# Nanobody design against an XRE family transcriptional regulator

Target, an XRE family transcriptional regulator: MNSKKLTAEELTEKQEKVKAWLHILDKIYGVKMNVFSKAIGIHNQNLHNFRKGKRGLTEEKTILLEKVIVLKYGRLLMLEDREYESISK

Starting nanobody, numbered sequentially along the chain: QVQLQESGGGLVQAGGSLRLSCAVSGIIASEYGMYWYRQAPGKQRELVAIILRGGKISYADSAKGRFTISRDNTKNTVYLQMDNLKPEDTAVYYCNAMRGFTSYWGQGTQVTVSS

Predicted structure:
């Protein structure tokens, strides 16, 4: 019943989504990345290396990062994809 | 059913050009953020280029000045024009459509750049 582990493919897909969100926030909206490294308890360089494809994150940190991004910027990201507008109306 | 089908990969000499295509069916590509990623052997998949539904475009540093993402809404197709190719651009290139938590991936097309 309690199947909490992601497959390797599911983890990869989640990590690529998160990297895309971070890129959008950084390069299009100017959000500072240290907000996210602090929130998930990793060094700034580790987040930088994750974004550049030089290292991975654990499943736990990946899930936490996704939640933090949605919490802080979910409205902004969903409006760009019209997901927020669909949900709220 | 949604399908993203990449094409246009192949073997090319350094300095050459390729145009990748991502033919999209089952969704309207202009309603999604459209992305190109690549993955070289032994490396993690990395972002290459983004075109958001509103038309905002951004590139990874490795692609700036050499690659151009575009979208043809009449053909429901997204492109990646790759110029001045280098051996380090050798990878499988993937197309991705994303909207909110919904994400669709193509199966990839191989690009090989010989020196």
């Amino acid at each position: 019943m309690n199947s909490k582990k992601l497959t390797a493919e599911e983890l990869t897909e989640k990590q690529e989504k998160v990297k895309a969100w971070l890129h959008i926030l950084d390069k299009i909206y100017g959000v500072k990345m240290n907000v996210f490294s602090k929130a998930i308890g990793i060094h700034n360089q580790n987040l930088h290396n994750f974004r550049k494809g030089k290292r991975g994150l654990t499943e736990e940190k990946t899930i936490l990062l996704e939640k933090v991004i949605v919490l802080k910027y979910g409205r902004l990201l969903m409006l760009e994809d019209r997901e927020y507008e669909s949900i709220s109306k | 059913q949604v399908q993203l089908q990449e094409s246009g990969g192949g073997l090319v000499q350094a300095g050459g050009s390729l145009r990748l295509s991502c033919a999209v069916s089952g969704i309207i590509a202009s309603e999604y953020g459209m992305y190109w990623y690549r993955q070289a052997p032994g490396k993690q998949r990395e972002l290459v280029a983004i075109i958001l539904r509103g038309g905002k475009i951004s590139y990874a540093d490795s692609a700036k000045g050499r690659f151009t993402i575009s979208r043809d809404n009449t053909k429901n197709t997204v492109y990646l024009q790759m110029d001045n190719l280098k051996p380090e651009d050798t990878a499988v290139y993937y197309c991705n459509a994303m909207r909110g938590f919904t994400s669709y991936w193509g199966q990839g097309t191989q690009v090989t750049v010989s020196s």

Nothing here was measured; every structure and every effect on binding is a computed prediction.

1. Arg99Lys changed a binder residue in CDR3 that had rested against the target's Asp81. Our model suggested that it left recognition of the target about the same. The lysine kept the positive charge but only grazed Asp81, so close contact there seemed to matter little. The starting sequence remained the best design so far.

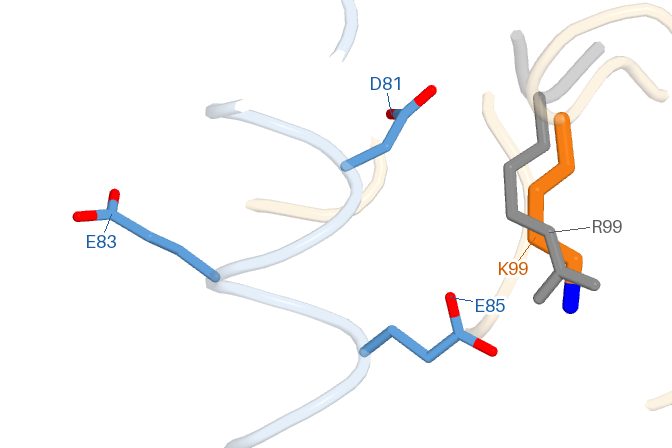
Arg99Lys near the target's Asp81, Glu83 and Glu85, with the old side chain gray, the new one orange and target residues blue. Throughout, dashed lines are the polar contacts of just the one model drawn; the discussion ignores those that don't recur across predictions.

2. Gly54Asn added a side chain in CDR2, where glycine had made no lasting target contact. With this change, predicted affinity increased. The asparagine hydrogen-bonded to the target's Tyr29 and lay against its Met78, and the binder's Lys56 also reached Tyr29. A short polar group apparently suited this spot, outweighing lost contacts with the target's Glu16 and Asp81. The change was carried forward.

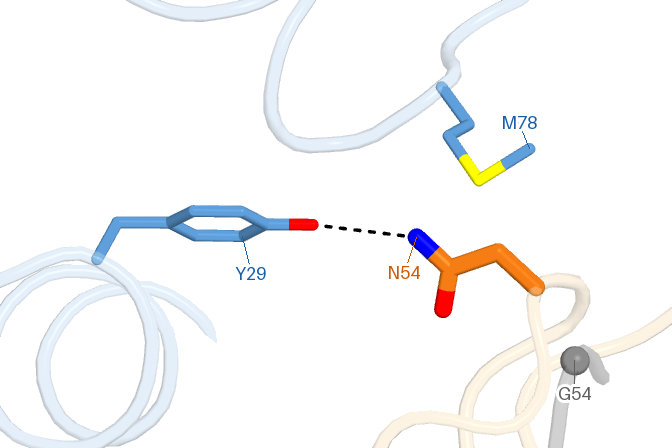
Gly54Asn with the target's Tyr29 and Met78.

3. Tyr35Gly removed a CDR1 ring that had sat against Ala20 and Ile24 on a target helix. The change was predicted to hurt binding severely, and it was dropped. The variant could not be placed reliably on the target. Glycine probably left bare a nonpolar patch that the tyrosine had covered.

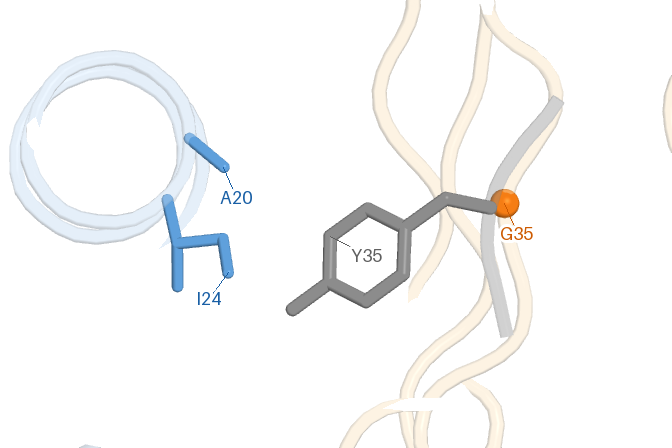
Tyr35Gly with the target's Ala20 and Ile24.

4. Leu52Gly took away a CDR2 side chain nestled against the target's Ile24, Ile28 and Tyr29. Once it was made, the modelled binder gripped far more loosely than the best design so far, and leucine was kept. No dependable binding arrangement emerged. Burying nonpolar surface favors association, and this leucine likely supplied an important share.

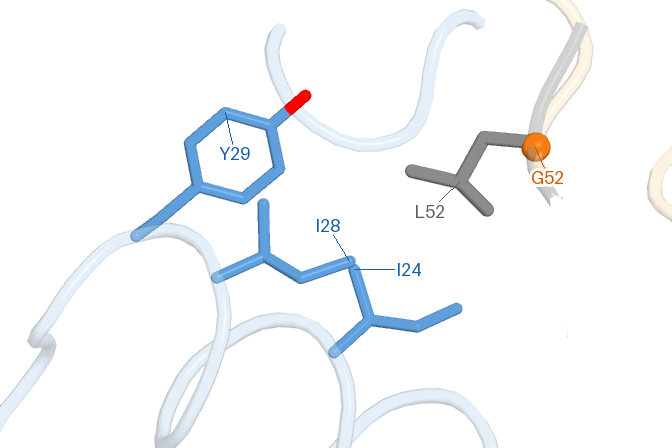
Leu52Gly, laid onto the earlier design's pose, with the target's Ile24, Ile28 and Tyr29.

5. Leu52Phe and Phe101Trp enlarged two binder residues together. Leu52 had touched the target's Ile24, Ile28 and Tyr29, while Phe101, in CDR3, had touched its Lys17, Glu66, Glu83 and Ile87. With both engineered in, the binder was predicted to be a much looser partner, so neither was retained. Its placement was uncertain. Crowding was plausible, but either ring could have been responsible.

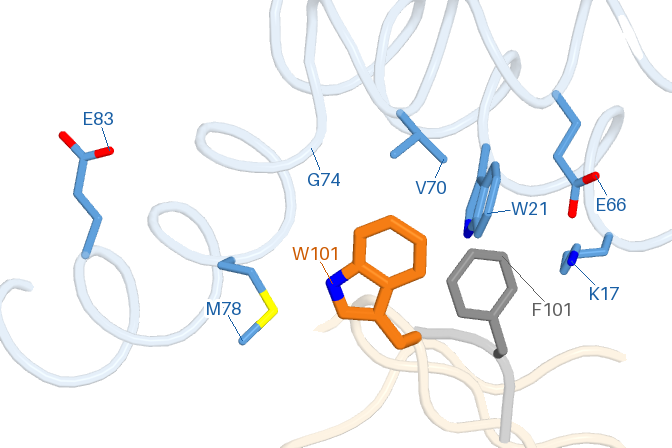
Phe101Trp with the target's Lys17, Trp21, Glu66, Val70, Gly74, Met78 and Glu83.

6. Met98Glu introduced an acid in CDR3, where methionine had leaned on the target's Lys17 and Trp21. Applied to this binder, it was predicted to be beneficial, and it was adopted. Glutamate stayed against Lys17, whose positive charge may have favored it, although no salt bridge appeared between them. In the framework, Arg45 regained contact with the target's Glu16, and Asp61 formed a salt bridge with its Lys52.

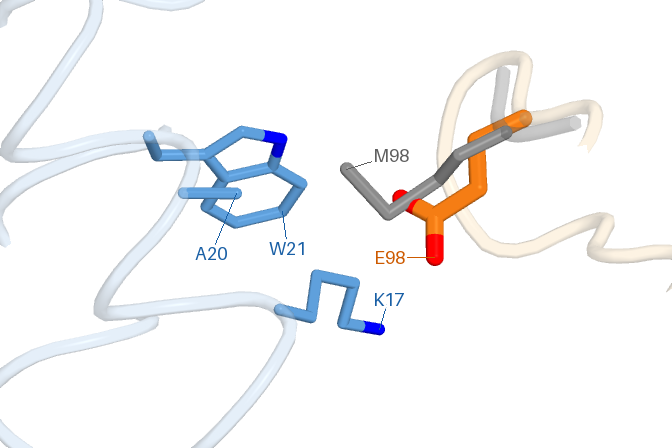
Met98Glu with the target's Lys17, Ala20 and Trp21.

7. Gly33Ser in CDR1 and Ser103Gln in CDR3 replaced residues with no steady hold on the target. Our model suggested that the pair enhanced recognition, and both entered the best design so far. Ser33 merely brushed the target's Met78, and Gln103 its Lys17, but the binder's Glu98 now hydrogen-bonded to the target's Trp21. The benefit may have been indirect, and neither change could be credited alone.

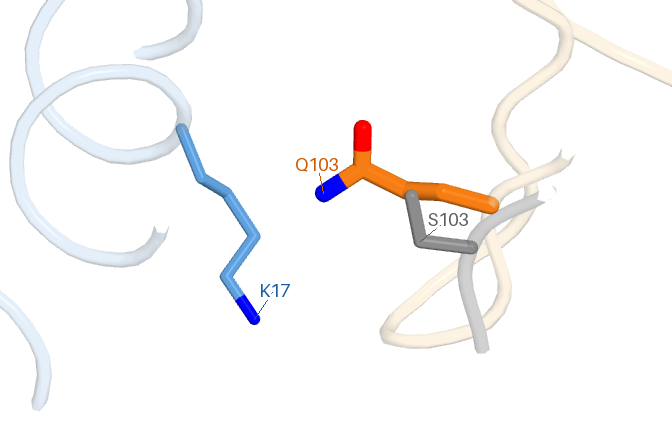
Ser103Gln with the target's Lys17.

8. Ile50Leu moved the branch point of a CDR2 side chain that had contacted the target's His23 and Ile24. Following this change, computed affinity rose, and it was kept. Leucine held on to Ile24 alone, while the binder's Tyr35 regained contact with Ile24 and its framework Gln44 hydrogen-bonded to the target's Lys19. The new shape perhaps let neighboring residues settle better against the helix.

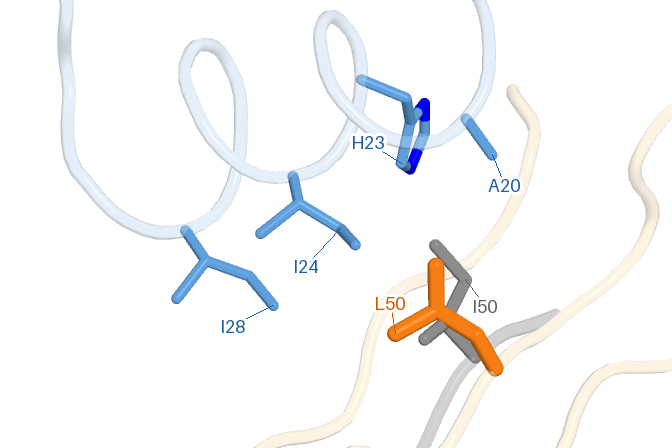
Ile50Leu with the target's Ala20, His23, Ile24 and Ile28.

9. Leu52Asp put a negative charge where the binder's leucine had met the target's Ile24 and Ile28. The change hurt predicted binding badly and was discarded. The model found no convincing complex. A carboxylate is costly to strip of water, and isoleucine side chains could presumably offer nothing in return.

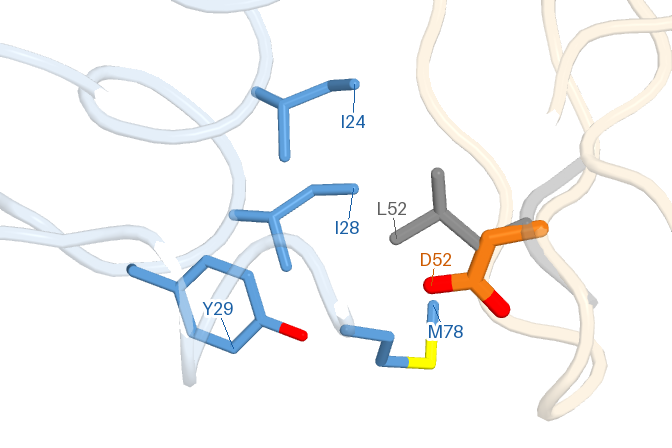
Leu52Asp, laid onto the earlier design's pose, with the target's Ile24, Ile28, Tyr29 and Met78.

10. Leu50Met and Gly100Arg came together. Leu50 had rested on the target's Ile24, and Gly100, in CDR3, had skimmed its Trp21, Leu79 and Glu83. Once both were made, the expected grip was far looser, and the best design so far stood. Met50 touched the target's His23 and Ile24, while Arg100 lay along its Leu79 to Asp81 and formed a salt bridge with Asp81. However, the binder lost the Tyr35 contact with Ile24, the Gln44 bond to Lys19 and an Arg99 salt bridge with the target's Glu80. The new contacts seemingly came at the expense of existing ones, though the blame could not be divided.

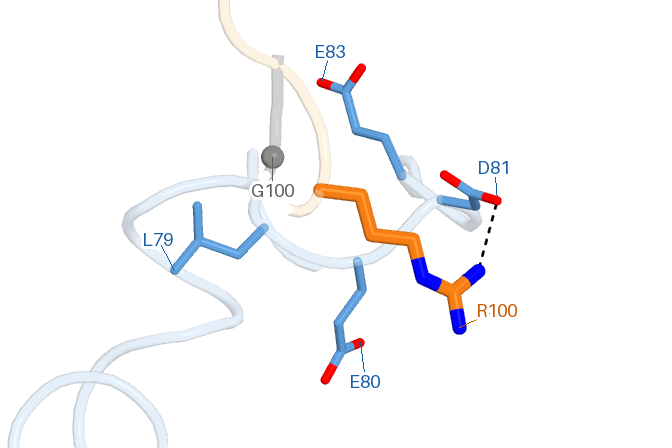
Gly100Arg with the target's Leu79, Glu80, Asp81 and Glu83.

11. Asn54Arg replaced the binder residue that had hydrogen-bonded to the target's Tyr29 and touched its Met78. With arginine engineered in, the modelled binder became a looser partner, so asparagine stayed. Arg54 found no stable contact, and the binder's Arg53 lost its hydrogen bond to the Met78 backbone. Lys56 and Arg99 also let go of the target's Tyr29 and Glu80, respectively. Arginine was probably too long for a site that glycine had left unused.

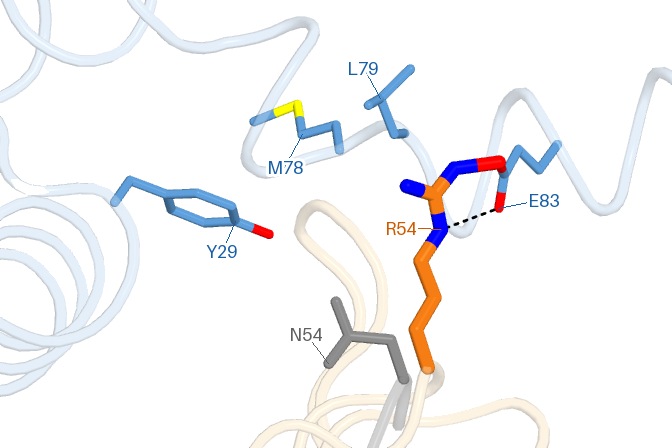
Asn54Arg with the target's Tyr29, Met78, Leu79 and Glu83.

12. Leu52Ile was paired with Phe101Lys. Leu52 had contacted the target's Ile24 and Ile28, and Phe101 its Trp21, Val70, Glu83 and Ser86. Applied to this binder, the pair was predicted to be detrimental and was set aside. Ile52 kept both contacts and added Tyr29. Lys101 left Trp21 and Val70 for the target's Asp81, Glu83 and Tyr84, forming a salt bridge with Glu83. Elsewhere, the binder's Lys64 approached the target's like-charged Lys27. Losing the ring's nonpolar contacts was a plausible cost, but neither change was tested alone.

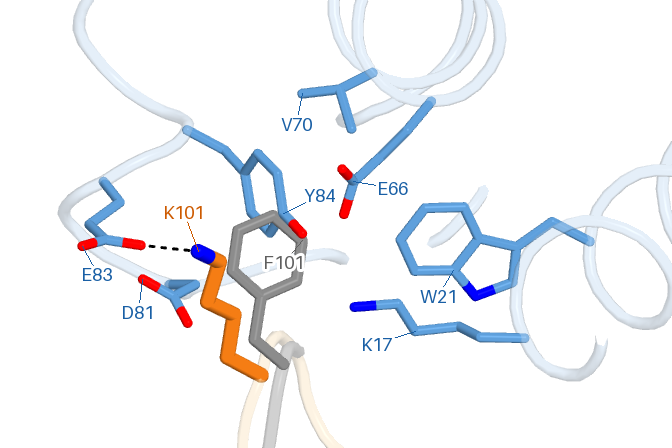
Phe101Lys with the target's Lys17, Trp21, Glu66, Val70, Asp81, Glu83 and Tyr84.

13. Glu98Met restored the binder's original residue in place of the glutamate hydrogen-bonded to the target's Trp21. Our model suggested that this greatly hindered recognition, and glutamate was retained. Methionine made only glancing contact with the target's Lys17, Ala20 and Trp21, and the binder's Tyr35, Gln44 and Arg45 lost their respective holds on Ile24, Lys19 and Glu16. Together with variant 6, this pointed to a preference for an acidic hydrogen-bond acceptor here.

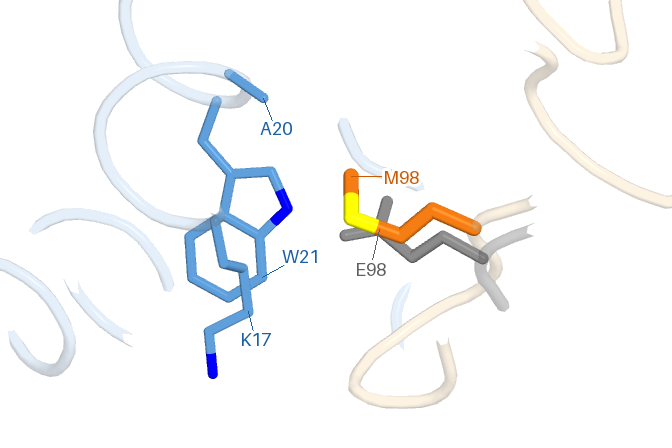
Glu98Met with the target's Lys17, Ala20 and Trp21.

14. Leu52Gln placed a neutral amide where the binder's leucine had lain against the target's Ile24 and Ile28. With this change, predicted affinity fell steeply, and it was not taken forward. No trustworthy pose resulted. Since glycine, aspartate and glutamine had all fared poorly, the site appeared to need nonpolar bulk, and avoiding charge was not enough.

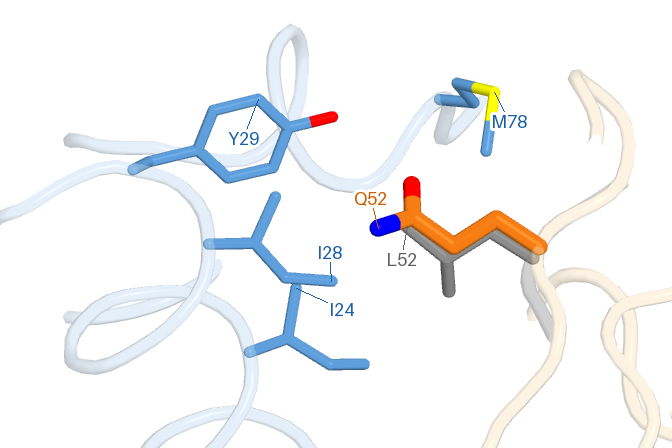
Leu52Gln, laid onto the earlier design's pose, with the target's Ile24, Ile28, Tyr29 and Met78.

15. Gly100Phe added a ring where the binder's glycine had lightly touched the target's Trp21, Leu79 and Glu83. The change was computed to hurt binding, so glycine remained. Phe100 settled on the target's Met78, while the binder's Arg53 and Asn54 stopped resting on it. Arg53 gained a salt bridge with the target's Asp81, but Gln44 lost its bond to Lys19. As with arginine in variant 10, bulk here may have displaced useful contacts.

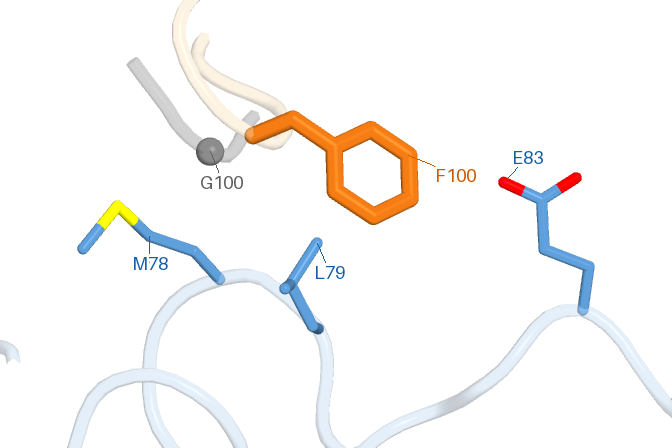
Gly100Phe with the target's Met78, Leu79 and Glu83.

16. Tyr35Asn and Tyr59Arg replaced two binder tyrosines. Tyr35 had covered the target's Ile24, while Tyr59, in CDR2, had only grazed its His23. Once both were made, the predicted grip was far looser than that of the best design so far, and both were rejected. The complex could not be modelled with confidence. Losing the Tyr35 ring would fit variant 3, although Tyr59Arg may also have contributed.

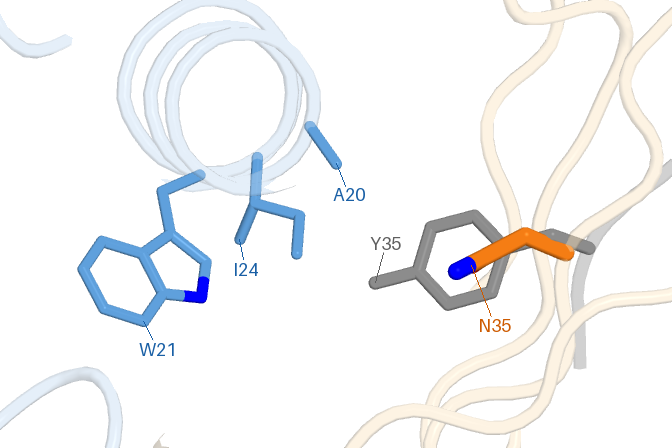
Tyr35Asn with the target's Ala20, Trp21 and Ile24.

The best design overall was variant 8, carrying Gly33Ser, Ile50Leu, Gly54Asn, Met98Glu and Ser103Gln. It was predicted to bind far better than the starting nanobody, with a confidently modelled interface.

Final sequence: QVQLQESGGGLVQAGGSLRLSCAVSGIIASEYSMYWYRQAPGKQRELVALILRNGKISYADSAKGRFTISRDNTKNTVYLQMDNLKPEDTAVYYCNAERGFTQYWGQGTQVTVSS

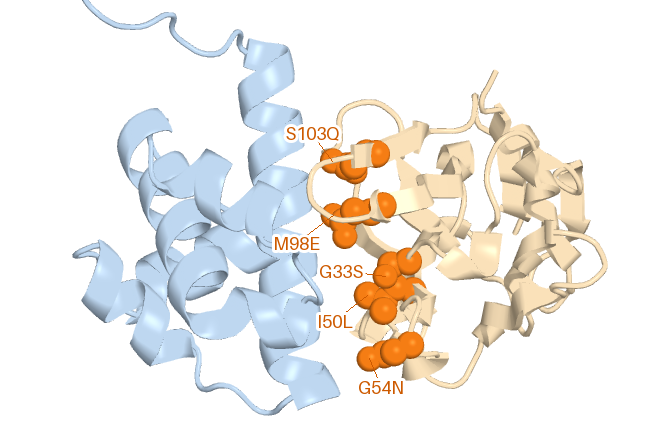
The final complex, with the target pale blue, the binder pale orange and side chains that differ from the start as orange spheres.

The predictions favored a binder that covered the target's helical Ile24 and Ile28 with well-fitted nonpolar side chains: tyrosine at binder position 35 and leucines at 50 and 52. Around this core, they favored a short amide at 54 for the target's Tyr29 and Met78, and glutamate at 98 for its Trp21. Phenylalanine at 101, against the target's Trp21 and Val70, also looked worth keeping, though it was never changed alone. Supporting polar contacts joined the binder's Gln44, Arg45, Ser58, Asp61 and Arg99 to the target's Lys19, Glu16, His23, Lys52 and Glu80, respectively.

The predictions argued against removing the ring at binder position 35, putting glycine or polar residues at 52, placing arginine at 54, returning to methionine at 98, or adding bulk at 100. New salt bridges to the target's acidic Asp81 and Glu83 did not make up for disturbing the existing interface.